User: The target is ribonuclease P protein component 2 from Aeropyrum: MRLRRLAGRRPRRRYVAFEVLSLDGPPPGKGEFEEALRGVYLKAFGAESLALARPRIVYYEEESGRGVVAVVRDYRYHILAALGLVRMAGGRRVLVVPLRTSGTVKGALRAFRSPGAPGRGGV

The starting minibinder is: REEERFERLMERLERYKGRMQDFMGEMVRGFYELMKRSGRRDDDERREFEQLFELILNRRRENFDDFMELVQRRQRRHEER

A model of the two together, with the target as the first chain:
């Protein structure tokens, strides 16, 4: 079995931070985007790859289209490709821009780091 | 509202243009690393992998180019107003 060496080991994950740019209107919702991403992945790489890669959106801001997708490490390049293949999500034309790959969610979220945003107005 | 959203889109596209190219290069290198690591020297498997990879790279480039053309069309309409 070609994939047997992945079986029986704890899957190591990678996290890819990305932003969804919408041509018109707001970004798609999390579920709409996740469906689109799985669809293009399936078309490009097939069901076996999708089942082994186990992509999962672990962070998503619907206001900005910023998100993080988790994937099994050996499939990190497949998910990078799939992100770039998304054309439509939730009936909207989009372009997905990968921003950072990390071994942790915290590391991936650094792609969205605000410049020292102030607590100034707390008064 | 629609104008402000479009202006922000243009700014983000300009900022992210280099990152799109960087990740394309990372993907190319990554696929070669996976192929080498598998230890596969079967010419048919290698050829199939290369063909799939080229198809995916072309489709990603087409997606980006199509999106940019749509943005430019909207920019023209916006400026005509």
């Amino acid at each position: 079995m070609r994939l047997r060496r992945l079986a029986g080991r704890r899957p190591r994950r990678r996290y890819v931070a990305f932003e969804v740019l919408s041509l018109d209107g707001p970004p798609p919702g999390k579920g709409e985007f996740e469906e689109a991403l799985r669809g293009v992945y399936l078309k490009a790489f097939g069901a076996e790859s999708l089942a082994l890669a186990r992509p999962r959106i672990v962070y998503y801001e619907e206001e900005s289209g910023r998100g993080v997708v988790a994937v099994v490490r050996d499939y990190r390049y497949h998910i990078l490709a799939a992100l770039g293949l998304v054309r439509m999500a939730g009936g909207r034309r989009v372009l997905v821009v990968p921003l950072r790959t990390s071994g942790t969610v915290k590391g991936a979220l650094r792609a969205f780091r605000s410049p020292g945003a102030p607590g100034r107005g707390g008064v | 509202r629609e104008e402000e959203r479009f202006e922000r889109l243009m700014e983000r596209l300009e900022r992210y243009k280099g990152r799109m190219q960087d990740f394309m290069g990372e993907m190319v290198r990554g696929f070669y690393e996976l192929m080498k690591r598998s230890g596969r020297r079967d010419d048919d498997e290698r050829r199939e992998f290369e063909q799939l990879f080229e198809l995916i790279l072309n489709r990603r480039r087409e997606n980006f180019d199509d999106f940019m053309e749509l943005v430019q069309r909207r920019q023209r309409r916006h400026e005509e107003r």

Where do they meet?

Reply: Two binder helices lie across the target's strand residues L21, L95 and V97 and its helical residues F45, Y77, L80 and A81. The target's charged E19, D24, R87 and R93 border this largely hydrophobic surface. All structures and binding effects here are computed, not measured, and may be mistaken.

User: My claim is that S to E at position 38 with F to I at position 67 improves predicted binding. Agree or disagree?

Reply: Disagree; predicted binding is far worse. In the binder's second helix, F67 rests against target L21, L23, R93, V94 and L95, while loop residue S38 has no stable contact. The variant cannot be placed reliably. Losing the broad ring is a plausible cause, though the substitutions are not separated.

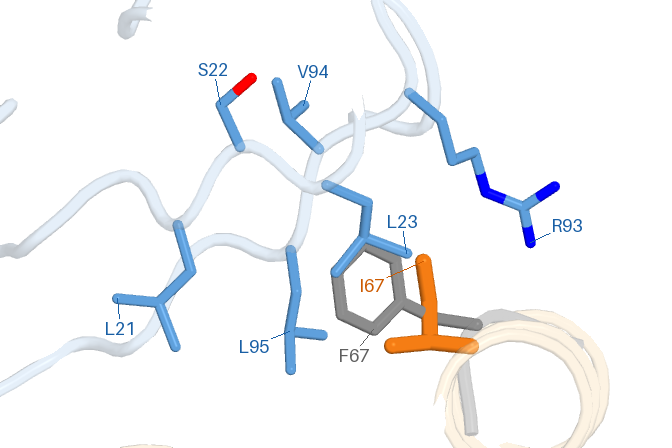
F to I at position 67 near target L21, L23, R93 and L95, with the old side chain gray, the new one orange and target residues blue. Throughout, dashed lines are the polar contacts of just the one model drawn; a bond that most other predictions lack is treated as absent in the text.

User: After R to K at position 74, is the binder expected to bind more or less avidly?

Reply: Apparently neither, so the starting design remains the current lead. Lysine keeps arginine's salt bridge to target D24 and hydrogen bond to the backbone of target L23, and adds packing against that leucine. Either positive side chain seems to serve.

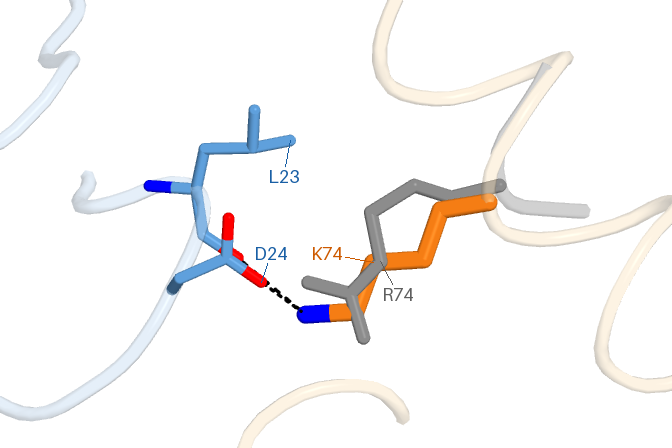
R to K at position 74, beside target L23 and D24.

User: Should F to W at position 23 and L to Y at position 70 go into affinity maturation?

Reply: No; they are predicted to undermine binding severely. In the first helix, tryptophan keeps target L80 and P98 but loses L99 and R100. Tyrosine stays against target L23, trading R93 packing for a hydrogen bond to D24. The larger rings may fit poorly, but neither can be blamed alone.

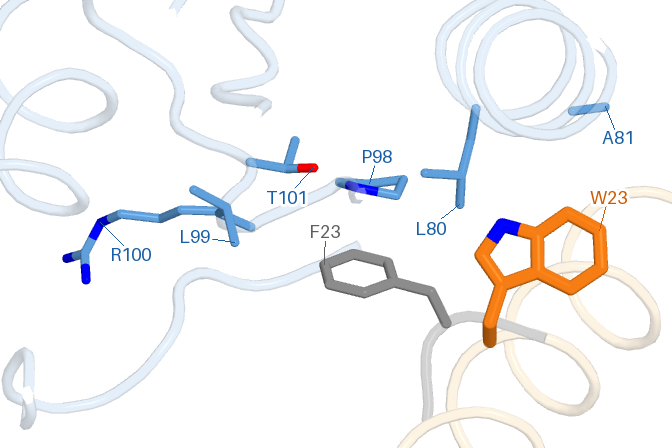
F to W at position 23, among target L80, P98, L99 and R100.

User: Does E to D at position 45 with E to F at position 62 impair modelled binding?

Reply: Yes, modelled binding is greatly impaired. Binder E45 has no lasting target contact and E62 only grazes target R87, yet no dependable complex emerges for the variant. The contacts do not explain this.

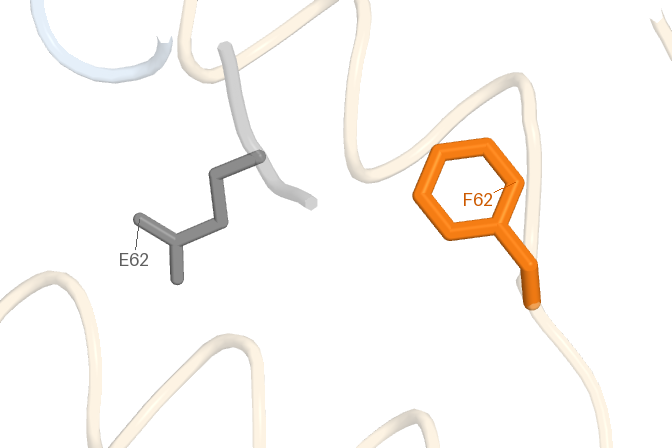
E to F at position 62, overlaid on the earlier pose, with no target residue close enough to draw.

User: Is the variant with E to Q at position 26 and F to T at position 67 a stronger predicted binder?

Reply: No, it is predicted to be much weaker, and its placement is uncertain. Binder E26 only skims target Y77, L80 and T101, so suspicion falls on the small, polar threonine, which probably cannot cover the hydrophobic patch beneath binder F67.

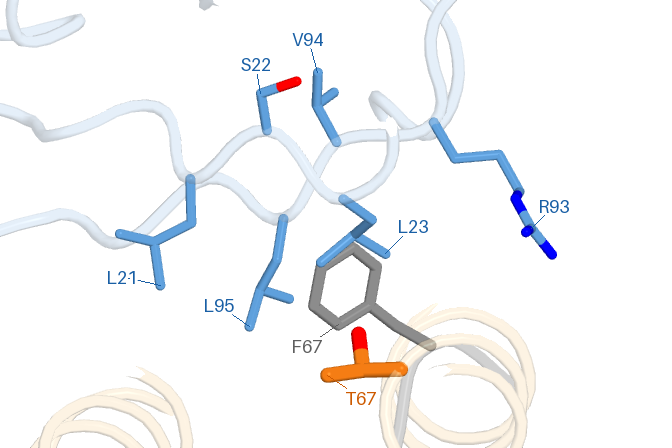
F to T at position 67, facing target L21, L23, R93 and L95.

User: I claim that N to G at position 63 with R to L at position 74 improves computed binding. Do you agree?

Reply: I disagree; computed binding is far worse. Binder N63 hydrogen-bonds to target R93 and the backbones of G84 and V86, whereas glycine merely brushes R87 and L95. Leucine touches target L23 but gives up the backbone hydrogen bond and the D24 salt bridge. Either loss of polar anchoring could matter.

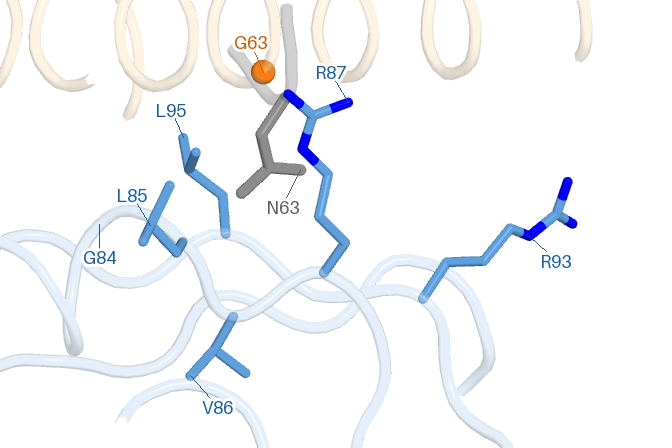
N to G at position 63, near target G84, V86, R87 and R93.

User: After F to E at position 67 alone, is predicted binding tighter or looser?

Reply: Far looser, by prediction, with no trustworthy bound arrangement. This isolates the position. A carboxylate replaces the ring lying against target L21, L23 and L95, and burying a charge among those leucines is probably costly.

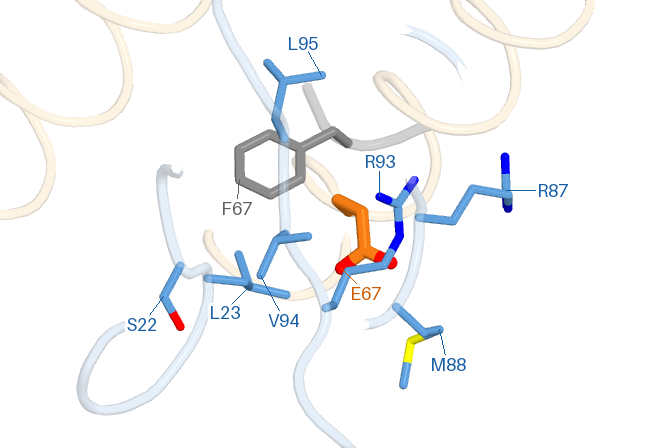
F to E at position 67, overlaid on the earlier pose near target L23, R93, V94 and L95.

User: Should R to K at position 12 and F to L at position 23 be carried forward?

Reply: Yes; together they boost predicted binding, and this variant becomes the current lead. Lysine retains the salt bridge to target E19 but sheds packing against E19 and L21. Leucine keeps target P98 while losing L80, L99 and R100. Elsewhere, binder R5 gains hydrogen bonds to the backbones of target S22 and L23. Smaller side chains may let the helix settle differently, though neither earns the credit alone.

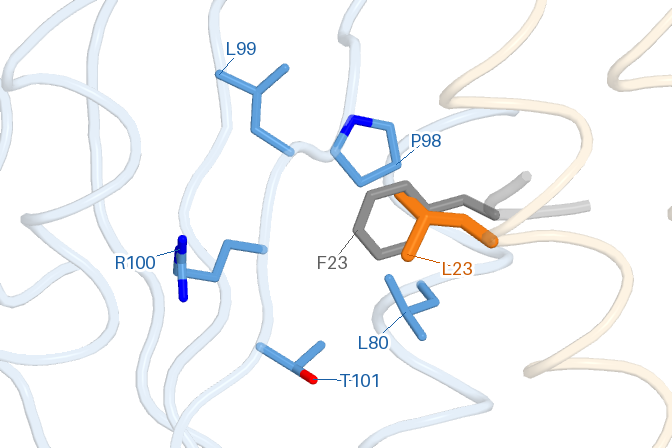
F to L at position 23, among target L80, P98, L99 and R100.

User: Does F to T at position 67, by itself, impair the current lead's predicted binding?

Reply: Yes, predicted binding falls sharply. Threonine still reaches target L23 and L95 but loses the ring's contacts with L21, S22, R93 and V94. That suggests this patch needs a large, flat hydrophobic partner.

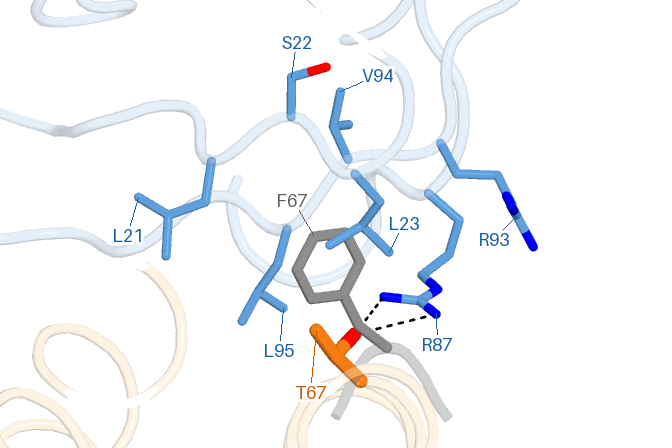
F to T at position 67, with target L21, S22, L23, R93, V94 and L95.

User: Is the variant with R to Y at position 40 and F to Y at position 64 expected to bind more strongly?

Reply: Yes, it is modelled as stronger and becomes the current lead. Binder loop position 40 makes no persistent target contact with either residue, and position 64 leans on target L95 with either ring. Binder Y16 regains packing against target E19, among other shifts, but the contacts offer no clear explanation.

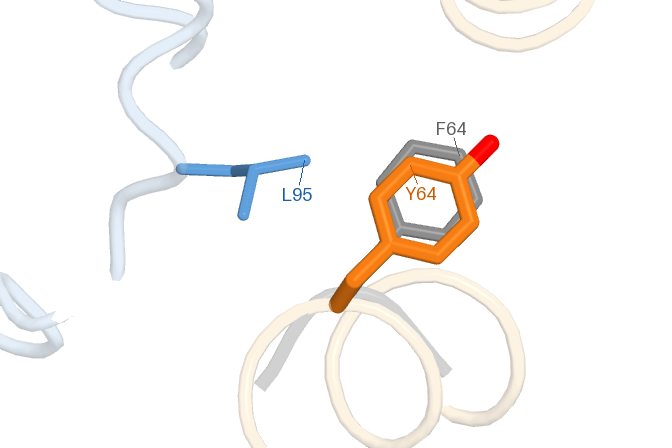
F to Y at position 64, beside target L95.

User: Suppose I say E to K at position 26 with M to A at position 35 makes a better predicted binder. Agree or disagree?

Reply: Disagree; the prediction is about equal, and neither is kept. Binder position 26 lightly touches target Y77 with either charge, and position 35 has no regular target partner before or after. Both seem peripheral.

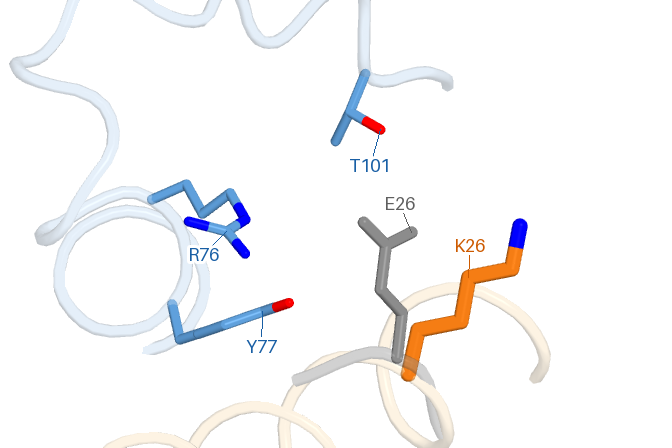
E to K at position 26, near target R76, Y77 and T101.

User: After R to L at position 60, does the modelled binder hold on more or less avidly?

Reply: More avidly, the prediction suggests, making this the current lead. In the preceding lead, this second-helix arginine packs only against target G84, while leucine fits against A81, G84 and L85. A nonpolar side chain probably suits this uncharged stretch of target helix better, and here a single substitution accounts for the gain.

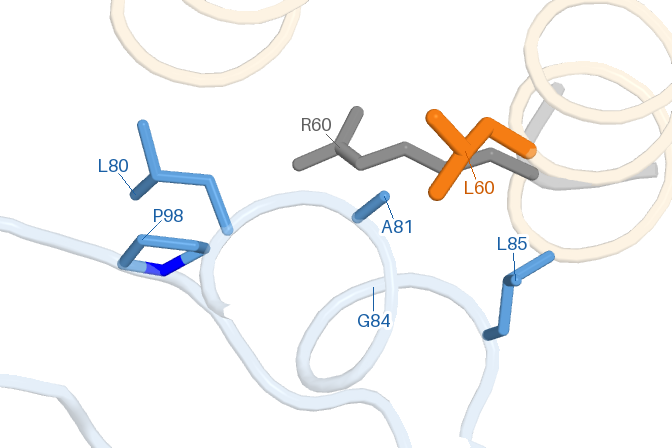
R to L at position 60, with target A81, G84 and L85.

User: Should E to R at position 11 and S to M at position 38 go into affinity maturation?

Reply: No; they are expected to weaken binding. Binder position 11 has no firm target contact either way, and methionine loses serine's faint touch on target M1. Binder K12 also loses packing against target E19, among other shifts, but the cause is unclear.

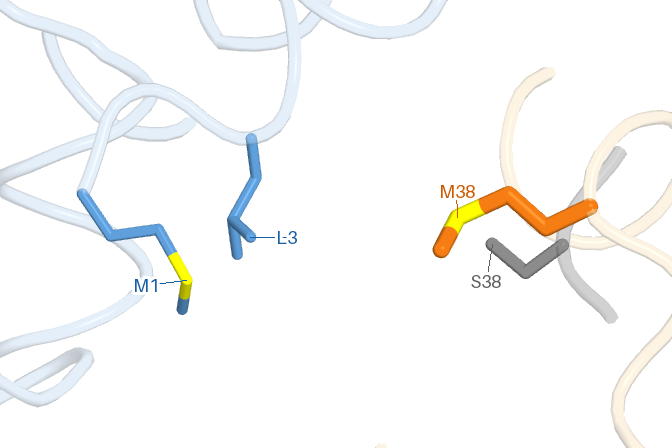
S to M at position 38, near target M1 and L3.

User: Does G to V at position 30 impair computed binding?

Reply: Yes, computed binding is worse. Glycine hardly reaches target Y77, and valine packs against it, but binder F31 then loses Y77 and binder E26 loses target L80. The added bulk may displace neighbours that already fit.

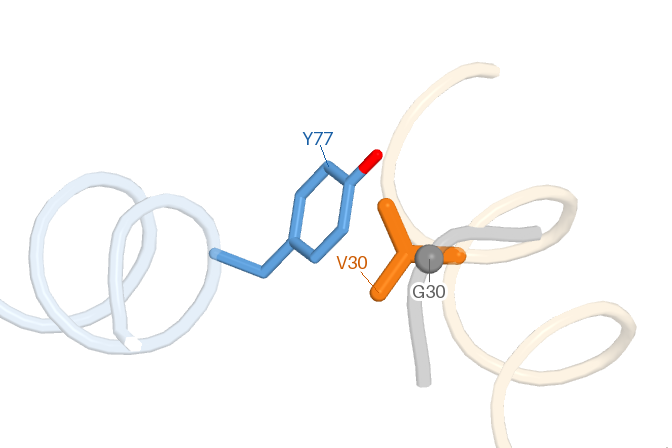
G to V at position 30, beside target Y77.

User: Is the variant with S to M at position 38 and Q to A at position 72 a stronger predicted binder?

Reply: No, it is predicted to bind about as well, so the current lead stands. Methionine exchanges a glancing contact with target M1 for packing against L3, while binder position 72 stays unengaged. Binder L23 and E26 both lose target L80, which may offset any benefit.

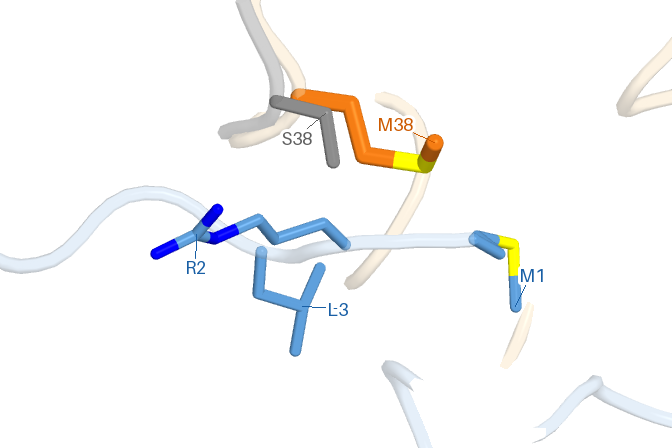
S to M at position 38, with target M1, R2 and L3.

User: My claim is that R to L at position 15 with S to M at position 38 improves modelled binding. Agree or disagree?

Reply: Disagree; modelled binding is worse. Binder R15 has no settled contact, S38 only brushes target M1, and neither replacement engages the target. Binder L9 loses target L23, but contacts at the substituted positions leave the decline unexplained.

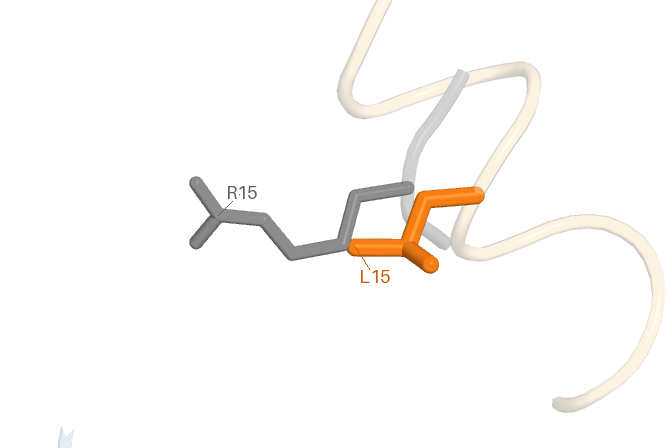
R to L at position 15, with no target residue near enough to show.

User: After F to W at position 53 and L to F at position 70, is binding expected to be more or less avid?

Reply: Apparently neither; predicted binding looks unchanged, and the pair is not adopted. Binder F53 has no consistent contact, whereas tryptophan reaches target F45, Y77, H78 and A81. Position 70 keeps target L23 and R93. Meanwhile, binder F31 loses target Y77 and binder N63 loses its bond to target V86, so gains and losses may cancel.

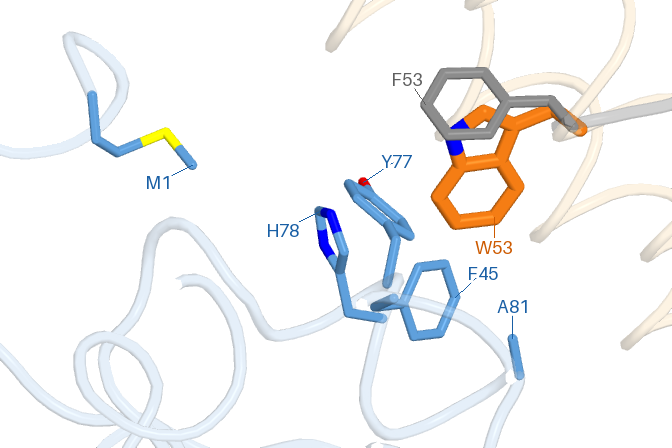
F to W at position 53, among target F45, Y77, H78 and A81.

User: Should R to L at position 15 and R to A at position 19 be carried forward?

Reply: They are optional; predicted binding seems unaffected, and the current lead keeps both arginines. Position 15 goes from no stable contact to skimming target G116. Alanine gives up binder R19's packing against target P98 and L99 and its hydrogen bond to the P98 backbone, so those interactions appear dispensable in this pairing.

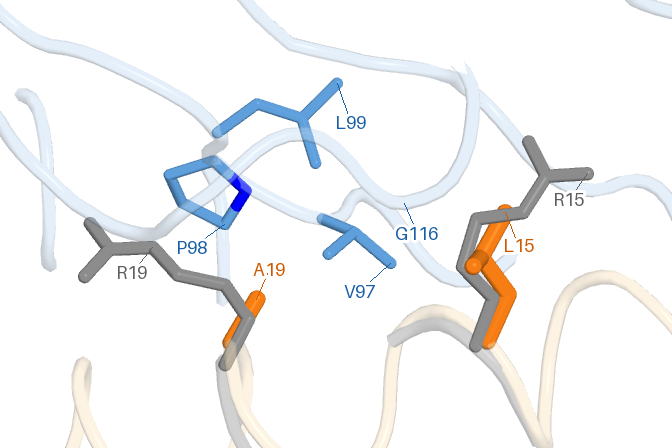
R to A at position 19 and R to L at position 15, near target V97, P98, L99 and G116.

User: Which design comes out best overall?

Reply: The one combining R to K at position 12, F to L at position 23, R to Y at position 40, R to L at position 60 and F to Y at position 64. It is predicted to bind far better than the start, with a confidently modelled interface.

Its sequence is: REEERFERLMEKLERYKGRMQDLMGEMVRGFYELMKRSGYRDDDERREFEQLFELILNRLRENYDDFMELVQRRQRRHEER

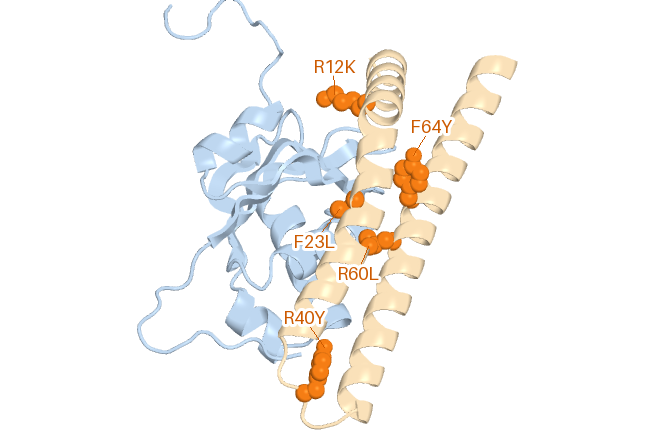
The whole final complex, with the target pale blue, the binder pale orange and side chains that differ from the start as orange spheres.

User: What does this target want from a binder?

Reply: The predictions favor a hydrophobic centre, most clearly binder F67 against target L23, V94 and L95, and binder L60 against target A81, G84 and L85. Leucine at binder position 23 and tyrosines at 40 and 64 are favored too, though only as members of paired substitutions.

Around that centre, the favored design has positive side chains at binder positions 12 and 74, facing target E19 and D24, and binder N63 hydrogen-bonding to the target backbone. Binder Y16, M27 and D66 also sit in the interface, but no variant probes them.

The predictions argue against smaller or charged replacements for binder F67, valine at position 30, enlarging positions 23 and 70 together, and removing the polar side chains at 63 and 74 together. Extra contacts alone do not ensure better predicted binding, especially when neighbouring residues lose theirs.